Side-chain replacements in an antibody Fv against a phage tail assembly chaperone

The target, a tail assembly chaperone sequence from an uncultured Caudovirales phage: MAIVYLEDGRLADQFVMGSEPYVLSDSLVMQPEDYALLTPEAIAAMKQARYDNWYAFITAPRPDPLPEDVSAGLPSEESSVVEV

The starting Fv: VH: QVQLVQSGAEVKKPGSSVKVSCKASGGSSDRYNISWVRQAPGQGLEWMGWIFLTLGLTNYAQKFQGRVIITADESSNTAYMELNSLKSEDTAVYYCAKLPLGPDDSSGGPYYYEEDIWGQGTMVTVSS VL: DIVLTQTPLSLPVSLGDQASISCRSSQSLLNSNGYSYFHWYLQKPGQSPKLLIYKVSNRASGVPDRFSGSGSGTDFTLKISRVEAEDLGVYFCSQSVRGSRITFGAGTKLELK

A model of the two together, with the target as the first chain:
């Protein structure tokens, strides 16, 4: 467990969970004020929830093929080009 | 066609931190997995970690656990890599990349990519 | 983490030669689904790396058939049947076993004698 501060002032609470081959090295990122309001039990639950979500994601069954789409295409998300 | 565009070169002092951005454009998907890979001058490739942009799920390489933080802004399709407690041996080109991730055709899991996409690289120089 | 050991680290060749590069994994890369998530990349001088071979033996889009990959378990080989000038650069092996952290070999520089 390691607490570090990002350049923008947010707190990062770093953690490692699981065992090989399913090891998650992750972080909880939030405002320091919000972190200070959490109990140790709440923090542990948030970490467990991130592990469980990650594990479910990496082990999820492959989704079924989508049916033929006969509707109009959805708008793609627009993003700004980063200046080089 | 997806493109990855990174922020510009940085010069840093030991003990400080650096934050590199990687903007994905030309498409959007909850299946974006962005890896960060660095390469010291004349050296090989080191994988630092990955993030799935839309889910905010991260995993870090053991070597960088405790020093690297990878975050994302889904609204702008941008990933960030912040490396703290910089040392001279952190001098390297830092790439963001979409890399093949394990297929799931019999066990489930994330979609497999058969292609790769690399950003242009960001030189970070750490000197006193 | 899974360690990938490449040999040789430098491979001097003449154009038209055959070339062979080996990569050994510290543990088996064979998944329960029968696949090995083992890949080869080529980094040409002054460029970002680029996927060459995925899942042991599958050529990425645009990769000529003079490149072939083989192997299983812990031992993997990249072969080039007739080296051309455009093939020069550094070759990296990599693994992306599901749920595992990605790792790279140290690289093999393919260069002219």
């Amino acid at each position: 467990m390691a607490i570090v501060y990002l350049e923008d002032g947010r707190l990062a609470d770093q953690f490692v969970m699981g065992s090989e081959p399913y090891v998650l090295s992750d972080s909880l990122v939030m405002q320091p004020e919000d972190y200070a309001l959490l109990t140790p039990e709440a923090i542990a639950a948030m970490k467990q929830a991130r592990y469980d979500n990650w594990y479910a994601f990496i082990t999820a069954p492959r989704p079924d093929p989508l049916p033929e789409d006969v509707s109009a295409g959805l708008p793609s998300e627009e993003s700004s080009v980063v200046e080089v | 066609q997806v493109q990855l565009v990174q922020s510009g070169a940085e010069v840093k002092k030991p003990g400080s931190s650096v934050k590199v951005s990687c903007k994905a454009s030309g498409g959007s998907s909850d299946r974006y997995n962005i890896s960060w890979v660095r390469q010291a001058p004349g050296q090989g490739l080191e994988w630092m970690g990955w993030i799935f942009l839309t889910l905010g799920l991260t995993n870090y390489a053991q070597k960088f656990q405790g020093r690297v933080i990878i975050t994302a802004d889904e609204s702008s399709n941008t990933a960030y890599m912040e490396l703290n407690s910089l040392k001279s041996e952190d001098t390297a080109v830092y790439y963001c990349a979409k890399l093949p991730l394990g297929p799931d055709d019999s066990s489930g899991g994330p979609y497999y990519y058969e292609e790769d996409i690399w950003g242009q690289g960001t030189m970070v120089t750490v000197s006193s | 983490d899974i360690v990938l050991t490449q040999t040789p680290l430098s491979l001097p060749v003449s154009l038209g030669d055959q070339a062979s590069i080996s990569c050994r994994s510290s543990q088996s890369l064979l998944n329960s689904n029968g696949y090995s998530y083992f890949h080869w990349y080529l980094q040409k001088p002054g460029q970002s790396p680029k996927l060459l071979i995925y899942k042991v033996s599958n050529r990425a889009s645009g990769v000529p058939d003079r490149f072939s990959g083989s192997g299983s378990g812990t031992d993997f080989t990249l072969k080039i049947s007739r080296v051309e000038a455009e093939d020069l650069g550094v070759y990296f092996c990599s693994q992306s076993v599901r749920g595992s952290r990605i790792t790279f070999g140290a690289g093999t520089k393919l260069e002219l004698k």

Numbering is sequential along each chain; binder residues carry VH or VL, and unprefixed residues belong to the target. The site spans target strands and a helix. VH T58, VH N59 and VH Y60 hydrogen-bond along the V23–S27 strand, nearby hydrophobic CDR-H2 residues meet helical W54 and F57, and framework VH I69 covers V4, L6, A12 and Q14. All structures and changes in binding described here are computed, not measured. Each candidate derives from the incumbent, the best design so far.

The first candidate, VH P110→K, replaces a CDR-H3 proline resting on F57 and I58. With it, the binder is predicted to grip the target about as well as before, and the incumbent stays. The pose shifts and lysine finds no steady partner, suggesting that the proline's packing is dispensable.

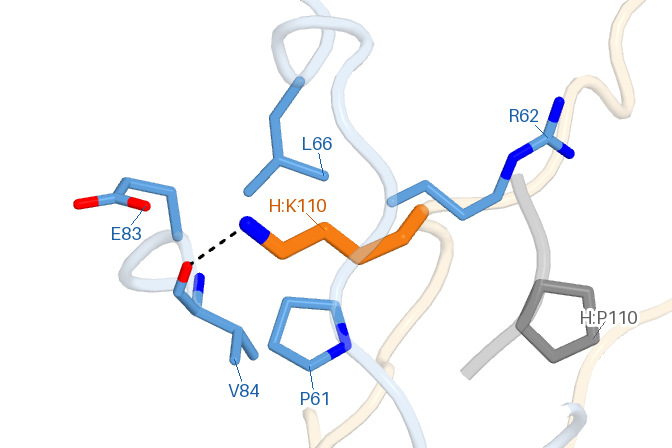
VH P110→K with P61, R62 and E83; old side chains are gray, new ones orange and target residues blue. These views use one predicted model apiece and draw its polar contacts as dashes; some don't hold up in repeat predictions, and the text doesn't count them.

VH S28→Y + VL G99→R changes a CDR-H1 serine without steady contact and a CDR-L3 glycine that grazes P21, W54 and I58. This binder is expected to bind less avidly and is set aside. No reliable pose emerges. Arginine may crowd the interface, but neither replacement is tested alone.

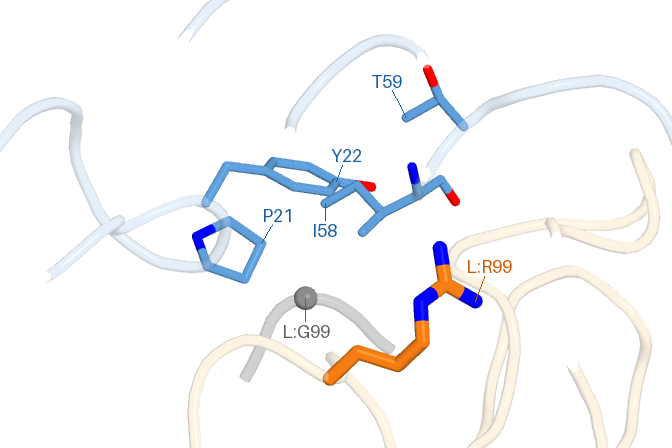
VL G99→R on the incumbent's pose, with P21, Y22 and I58.

VH T58→K replaces the CDR-H2 threonine that hydrogen-bonds to D26. Carrying it, the binder is impaired in predicted binding relative to the incumbent. Its placement is uncertain. Although lysine complements the aspartate's charge, it probably cannot reproduce the short hydroxyl bond.

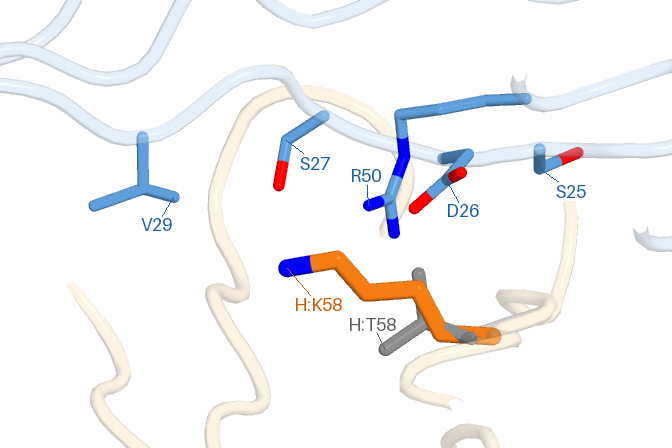
VH T58→K on the incumbent's pose, with S25, D26 and R50.

VH S107→Y + VH G109→S alters two CDR-H3 residues that brush T59 and A60, the glycine also skimming P61 and R62. The pair does not move predicted binding and is not kept. In a shifted pose, tyrosine lies against R62 and backbone bonds form to D26 and Q14. Lost contacts with F57 and S25 may offset these gains.

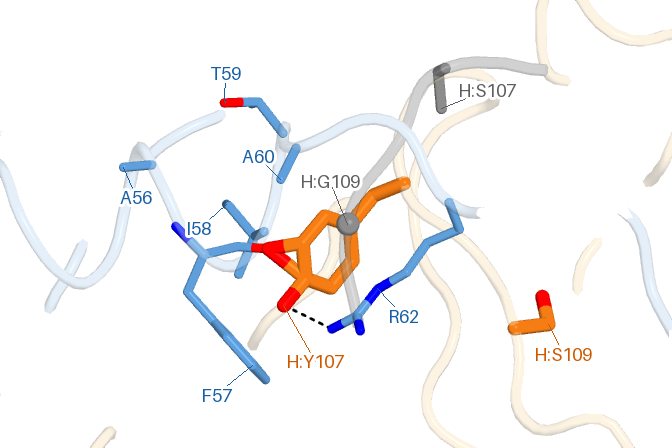
VH S107→Y + VH G109→S with T59, A60 and R62.

VH F52→I + VH L57→E changes two CDR-H2 residues lying against F57, the leucine also meeting W54. The pair is expected to weaken the complex and is dropped. There is no dependable pose; losing a ring and placing a charge beside the aromatic patch are both plausible costs.

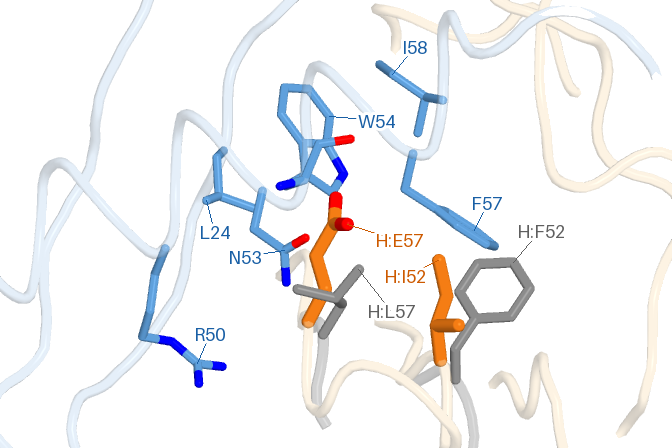
VH F52→I + VH L57→E on the incumbent's pose, with W54 and F57.

VH L55→K replaces another CDR-H2 contact with F57. With lysine, the modelled grip is about the same, so the incumbent stands. The pose moves and the contact disappears, suggesting that this leucine is peripheral.

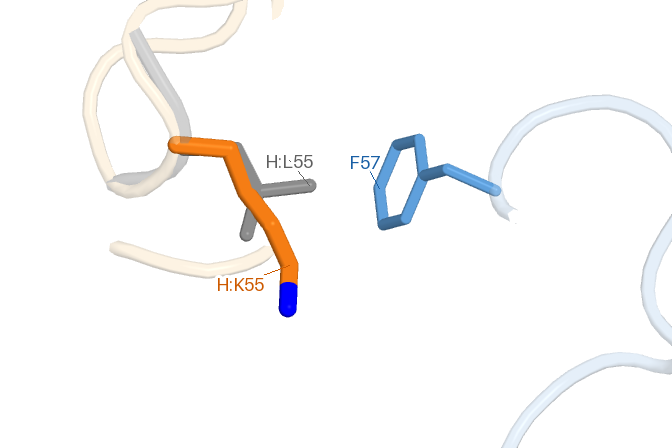
VH L55→K with target F57.

VH L57→F enlarges the leucine that rests on W54 and F57. The binder is predicted to bind much as before, and leucine is retained. The ring meets R50, N53 and W54, and backbone bonds form to D26 and Q14, while VH W50 and VH Q65 lose packing. The larger hydrophobe seems merely to trade contacts.

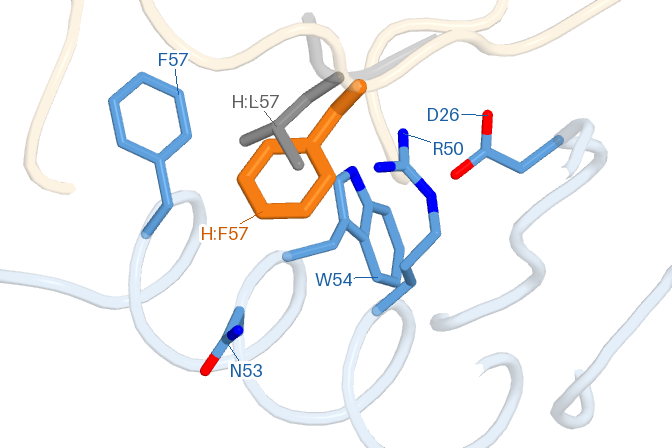
VH L57→F with R50, N53 and W54.

VH P110→V + VH Y111→F replaces the proline on F57 and I58 and a tyrosine lightly touching R62 and P63. Carrying both, the binder is essentially unchanged in computed binding, and neither is kept. The pose shifts, the valine backbone bonds to R62, and phenylalanine meets R62 and E83. Contacts lost at S25 may cancel the benefit.

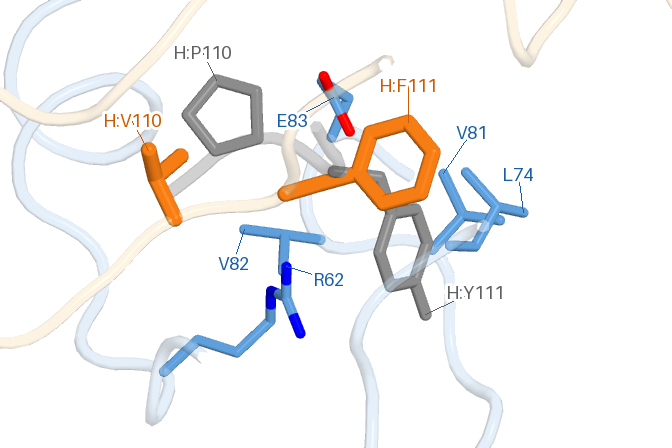
VH P110→V + VH Y111→F with R62 and E83.

VH S28→Y + VH G108→E changes the noncontacting serine and a CDR-H3 glycine that skims T59 through R62. Predicted binding holds level, and the incumbent remains. Tyrosine finds no partner, glutamate only grazes A60, and VH L55 leaves F57 as the pose shifts. Tolerance of this tyrosine points to VL G99→R as the likelier cause of the earlier loss.

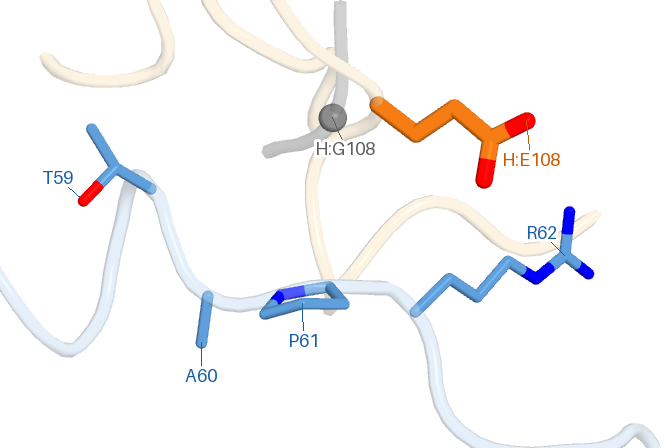
VH G108→E with T59, A60 and R62.

VH N59→G removes a CDR-H2 side chain that lies against L24 and hydrogen-bonds to the backbone of V23 and S25. This is expected to weaken the complex, so asparagine stays. No trustworthy pose results. Glycine lacks the amide and adds flexibility, which probably loosens the pairing with the strand.

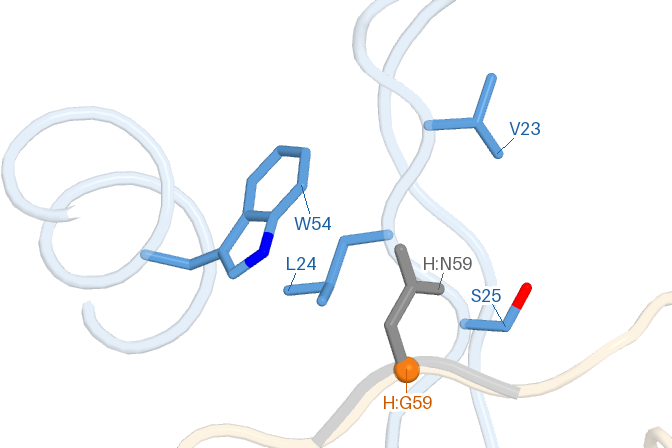
VH N59→G on the incumbent's pose, with V23, L24 and S25.

VH S28→R + VH G108→F revisits the noncontacting serine and the glycine bordering T59 through R62. The predicted grip is about the same, and the pair is not adopted. The pose shifts and VH Q65 loses its packing against S25. Neither new side chain engages steadily, which may explain the indifference.

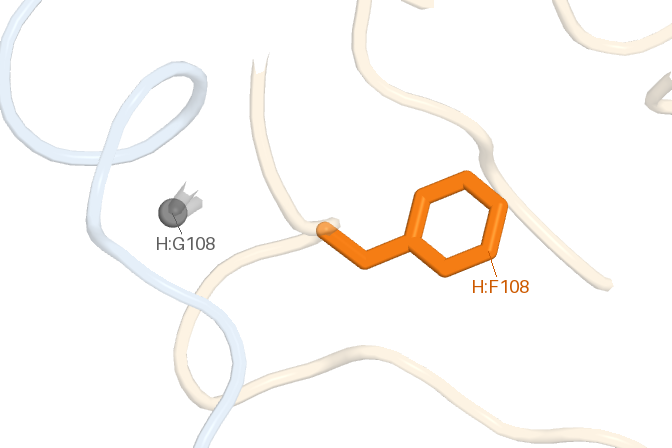
VH G108→F, with no target residue close enough to draw.

VH G109→I replaces the next glycine, also in glancing contact with T59 through R62. By prediction, this binder binds less avidly, and it is discarded. Its pose is unresolved. Since serine was tolerated here in a paired replacement, the difficulty may be isoleucine's branched bulk.

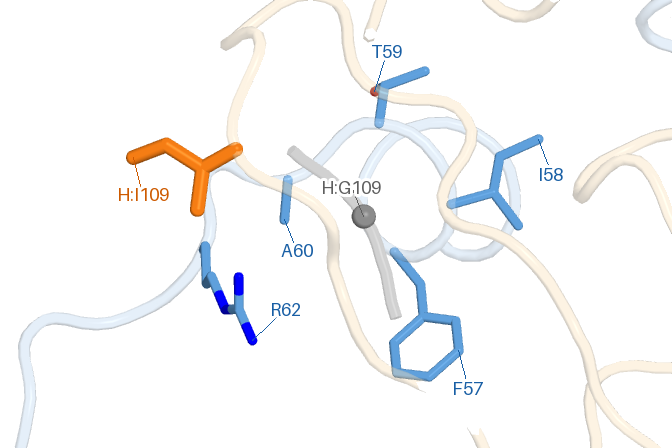
VH G109→I on the incumbent's pose, with T59, A60 and R62.

VH T58→Q exchanges the threonine bonded to D26 for a longer, neutral residue. Carrying it, the binder falls below the incumbent in predicted binding and cannot be placed reliably. As lysine also fares worse, the position appears to need threonine's compact geometry, beyond polarity alone.

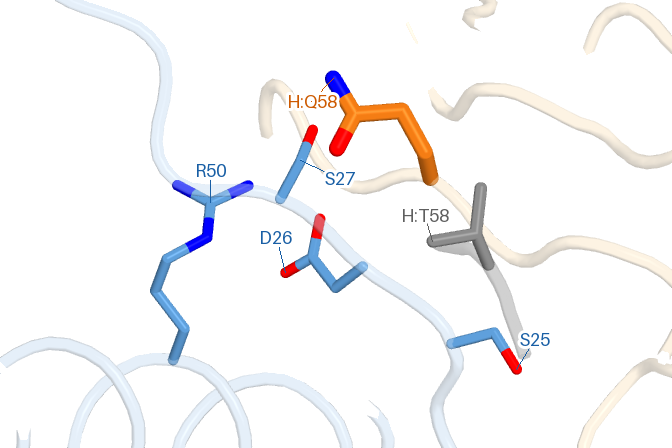
VH T58→Q with S25, D26 and S27.

VL S96→T adds a methyl group to a CDR-L3 residue without steady target contact. The replacement improves predicted binding and gives a new incumbent. Threonine makes no steady contact either, but VH S107 gains a bond to the T59 backbone while VL R101 loses its bond to S25. The contacts offer no clear explanation; an effect on loop conformation is possible.

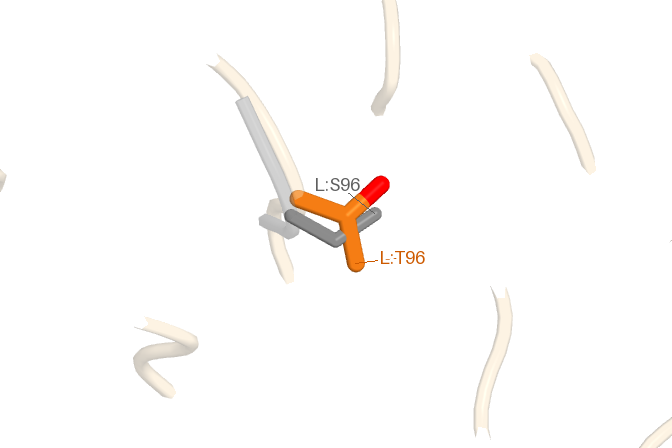
VL S96→T, with no target residue close enough to draw.

VL S100→R, on that background, replaces a CDR-L3 serine that just reaches W54. It is expected to strengthen the complex and is carried forward. Arginine lies against P21, and in the shifted pose VL R98 bonds to the backbone of I58 and A60, despite approaching the like-charged R62. VH S107 releases T59. Broader engagement of CDR-L3 is the likely benefit.

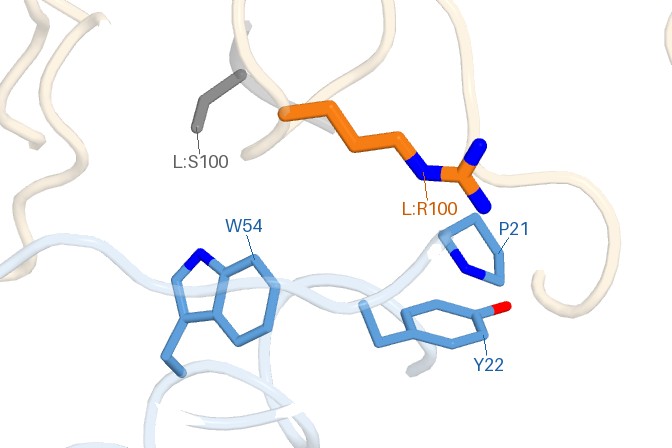
VL S100→R with P21, Y22 and W54.

VH P100→A + VL N31→D changes residues in CDR-H3 and CDR-L1, neither steadily touching the target. With both, the binder is predicted to grip better and becomes the incumbent. Neither new residue makes steady contact, but the pose shifts: VH L57 trades F57 for R50, VH T58 adds a backbone bond to D26, and VH K19 escapes the like charge of R10. The gain seems indirect and cannot be assigned to either replacement.

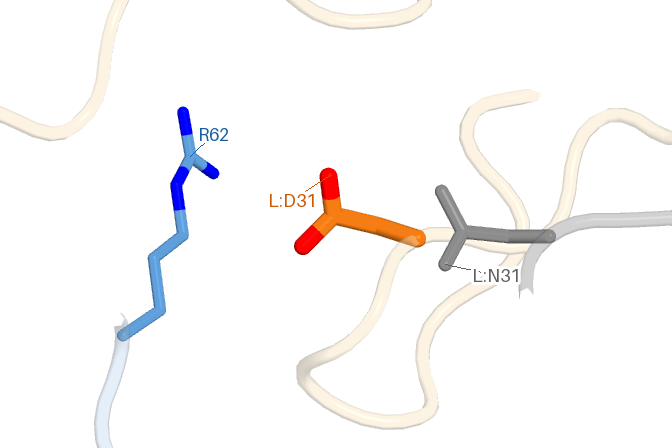
VL N31→D with target R62.

VL Y35→F removes the hydroxyl from a CDR-L1 tyrosine that grazes P65. The binder is expected to bind much as before, so tyrosine stays. Phenylalanine settles against P65, apparently too small a gain to matter.

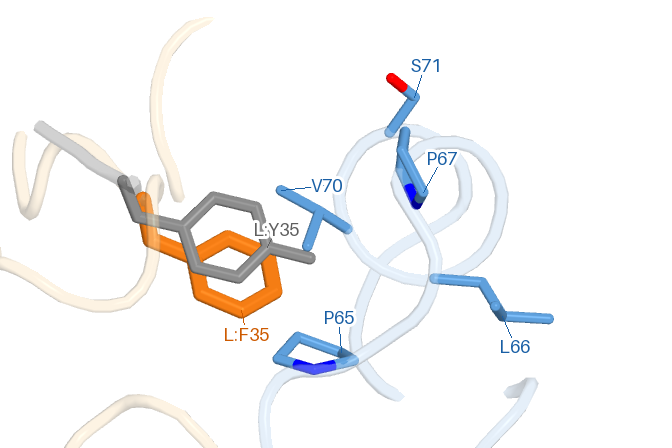
VL Y35→F with P65, L66 and P67.

The best design carries VH P100→A + VL N31→D + VL S96→T + VL S100→R. Its predicted binding is far better than that of the starting Fv, and its interface is modelled with confidence.

Its sequence: VH: QVQLVQSGAEVKKPGSSVKVSCKASGGSSDRYNISWVRQAPGQGLEWMGWIFLTLGLTNYAQKFQGRVIITADESSNTAYMELNSLKSEDTAVYYCAKLALGPDDSSGGPYYYEEDIWGQGTMVTVSS VL: DIVLTQTPLSLPVSLGDQASISCRSSQSLLDSNGYSYFHWYLQKPGQSPKLLIYKVSNRASGVPDRFSGSGSGTDFTLKISRVEAEDLGVYFCSQTVRGRRITFGAGTKLELK

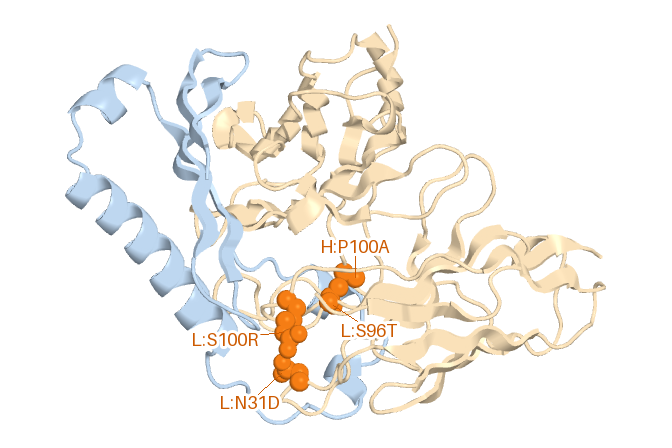
The final complex, with the target pale blue, the binder pale orange and the replaced side chains as orange spheres.

The predictions favor a binder that pairs closely with the target's L24–S27 strand, using a compact hydroxyl at VH T58 for D26, an amide at VH N59 for the S25 backbone, and the ring and backbone of VH Y60. Beside W54, VH position 57 suits a hydrophobe, either leucine or phenylalanine. The framework adds contacts untested by replacement, including hydrophobic VH I69 on V4 and L6 and a salt bridge from VH K19 to E7. In CDR-L3, arginines at VL positions 98 and 100 reach I58, A60 and P21. VL T96 and the pair VH A100 + VL D31 are favored without steady contacts of their own.

The predictions disfavor long side chains at VH position 58, glycine at VH position 59 and branched bulk at VH position 109, as well as the combinations VH F52→I + VH L57→E and VH S28→Y + VL G99→R. Added aromatic contacts with R62 or P65 bring no predicted gain in the candidates that make them.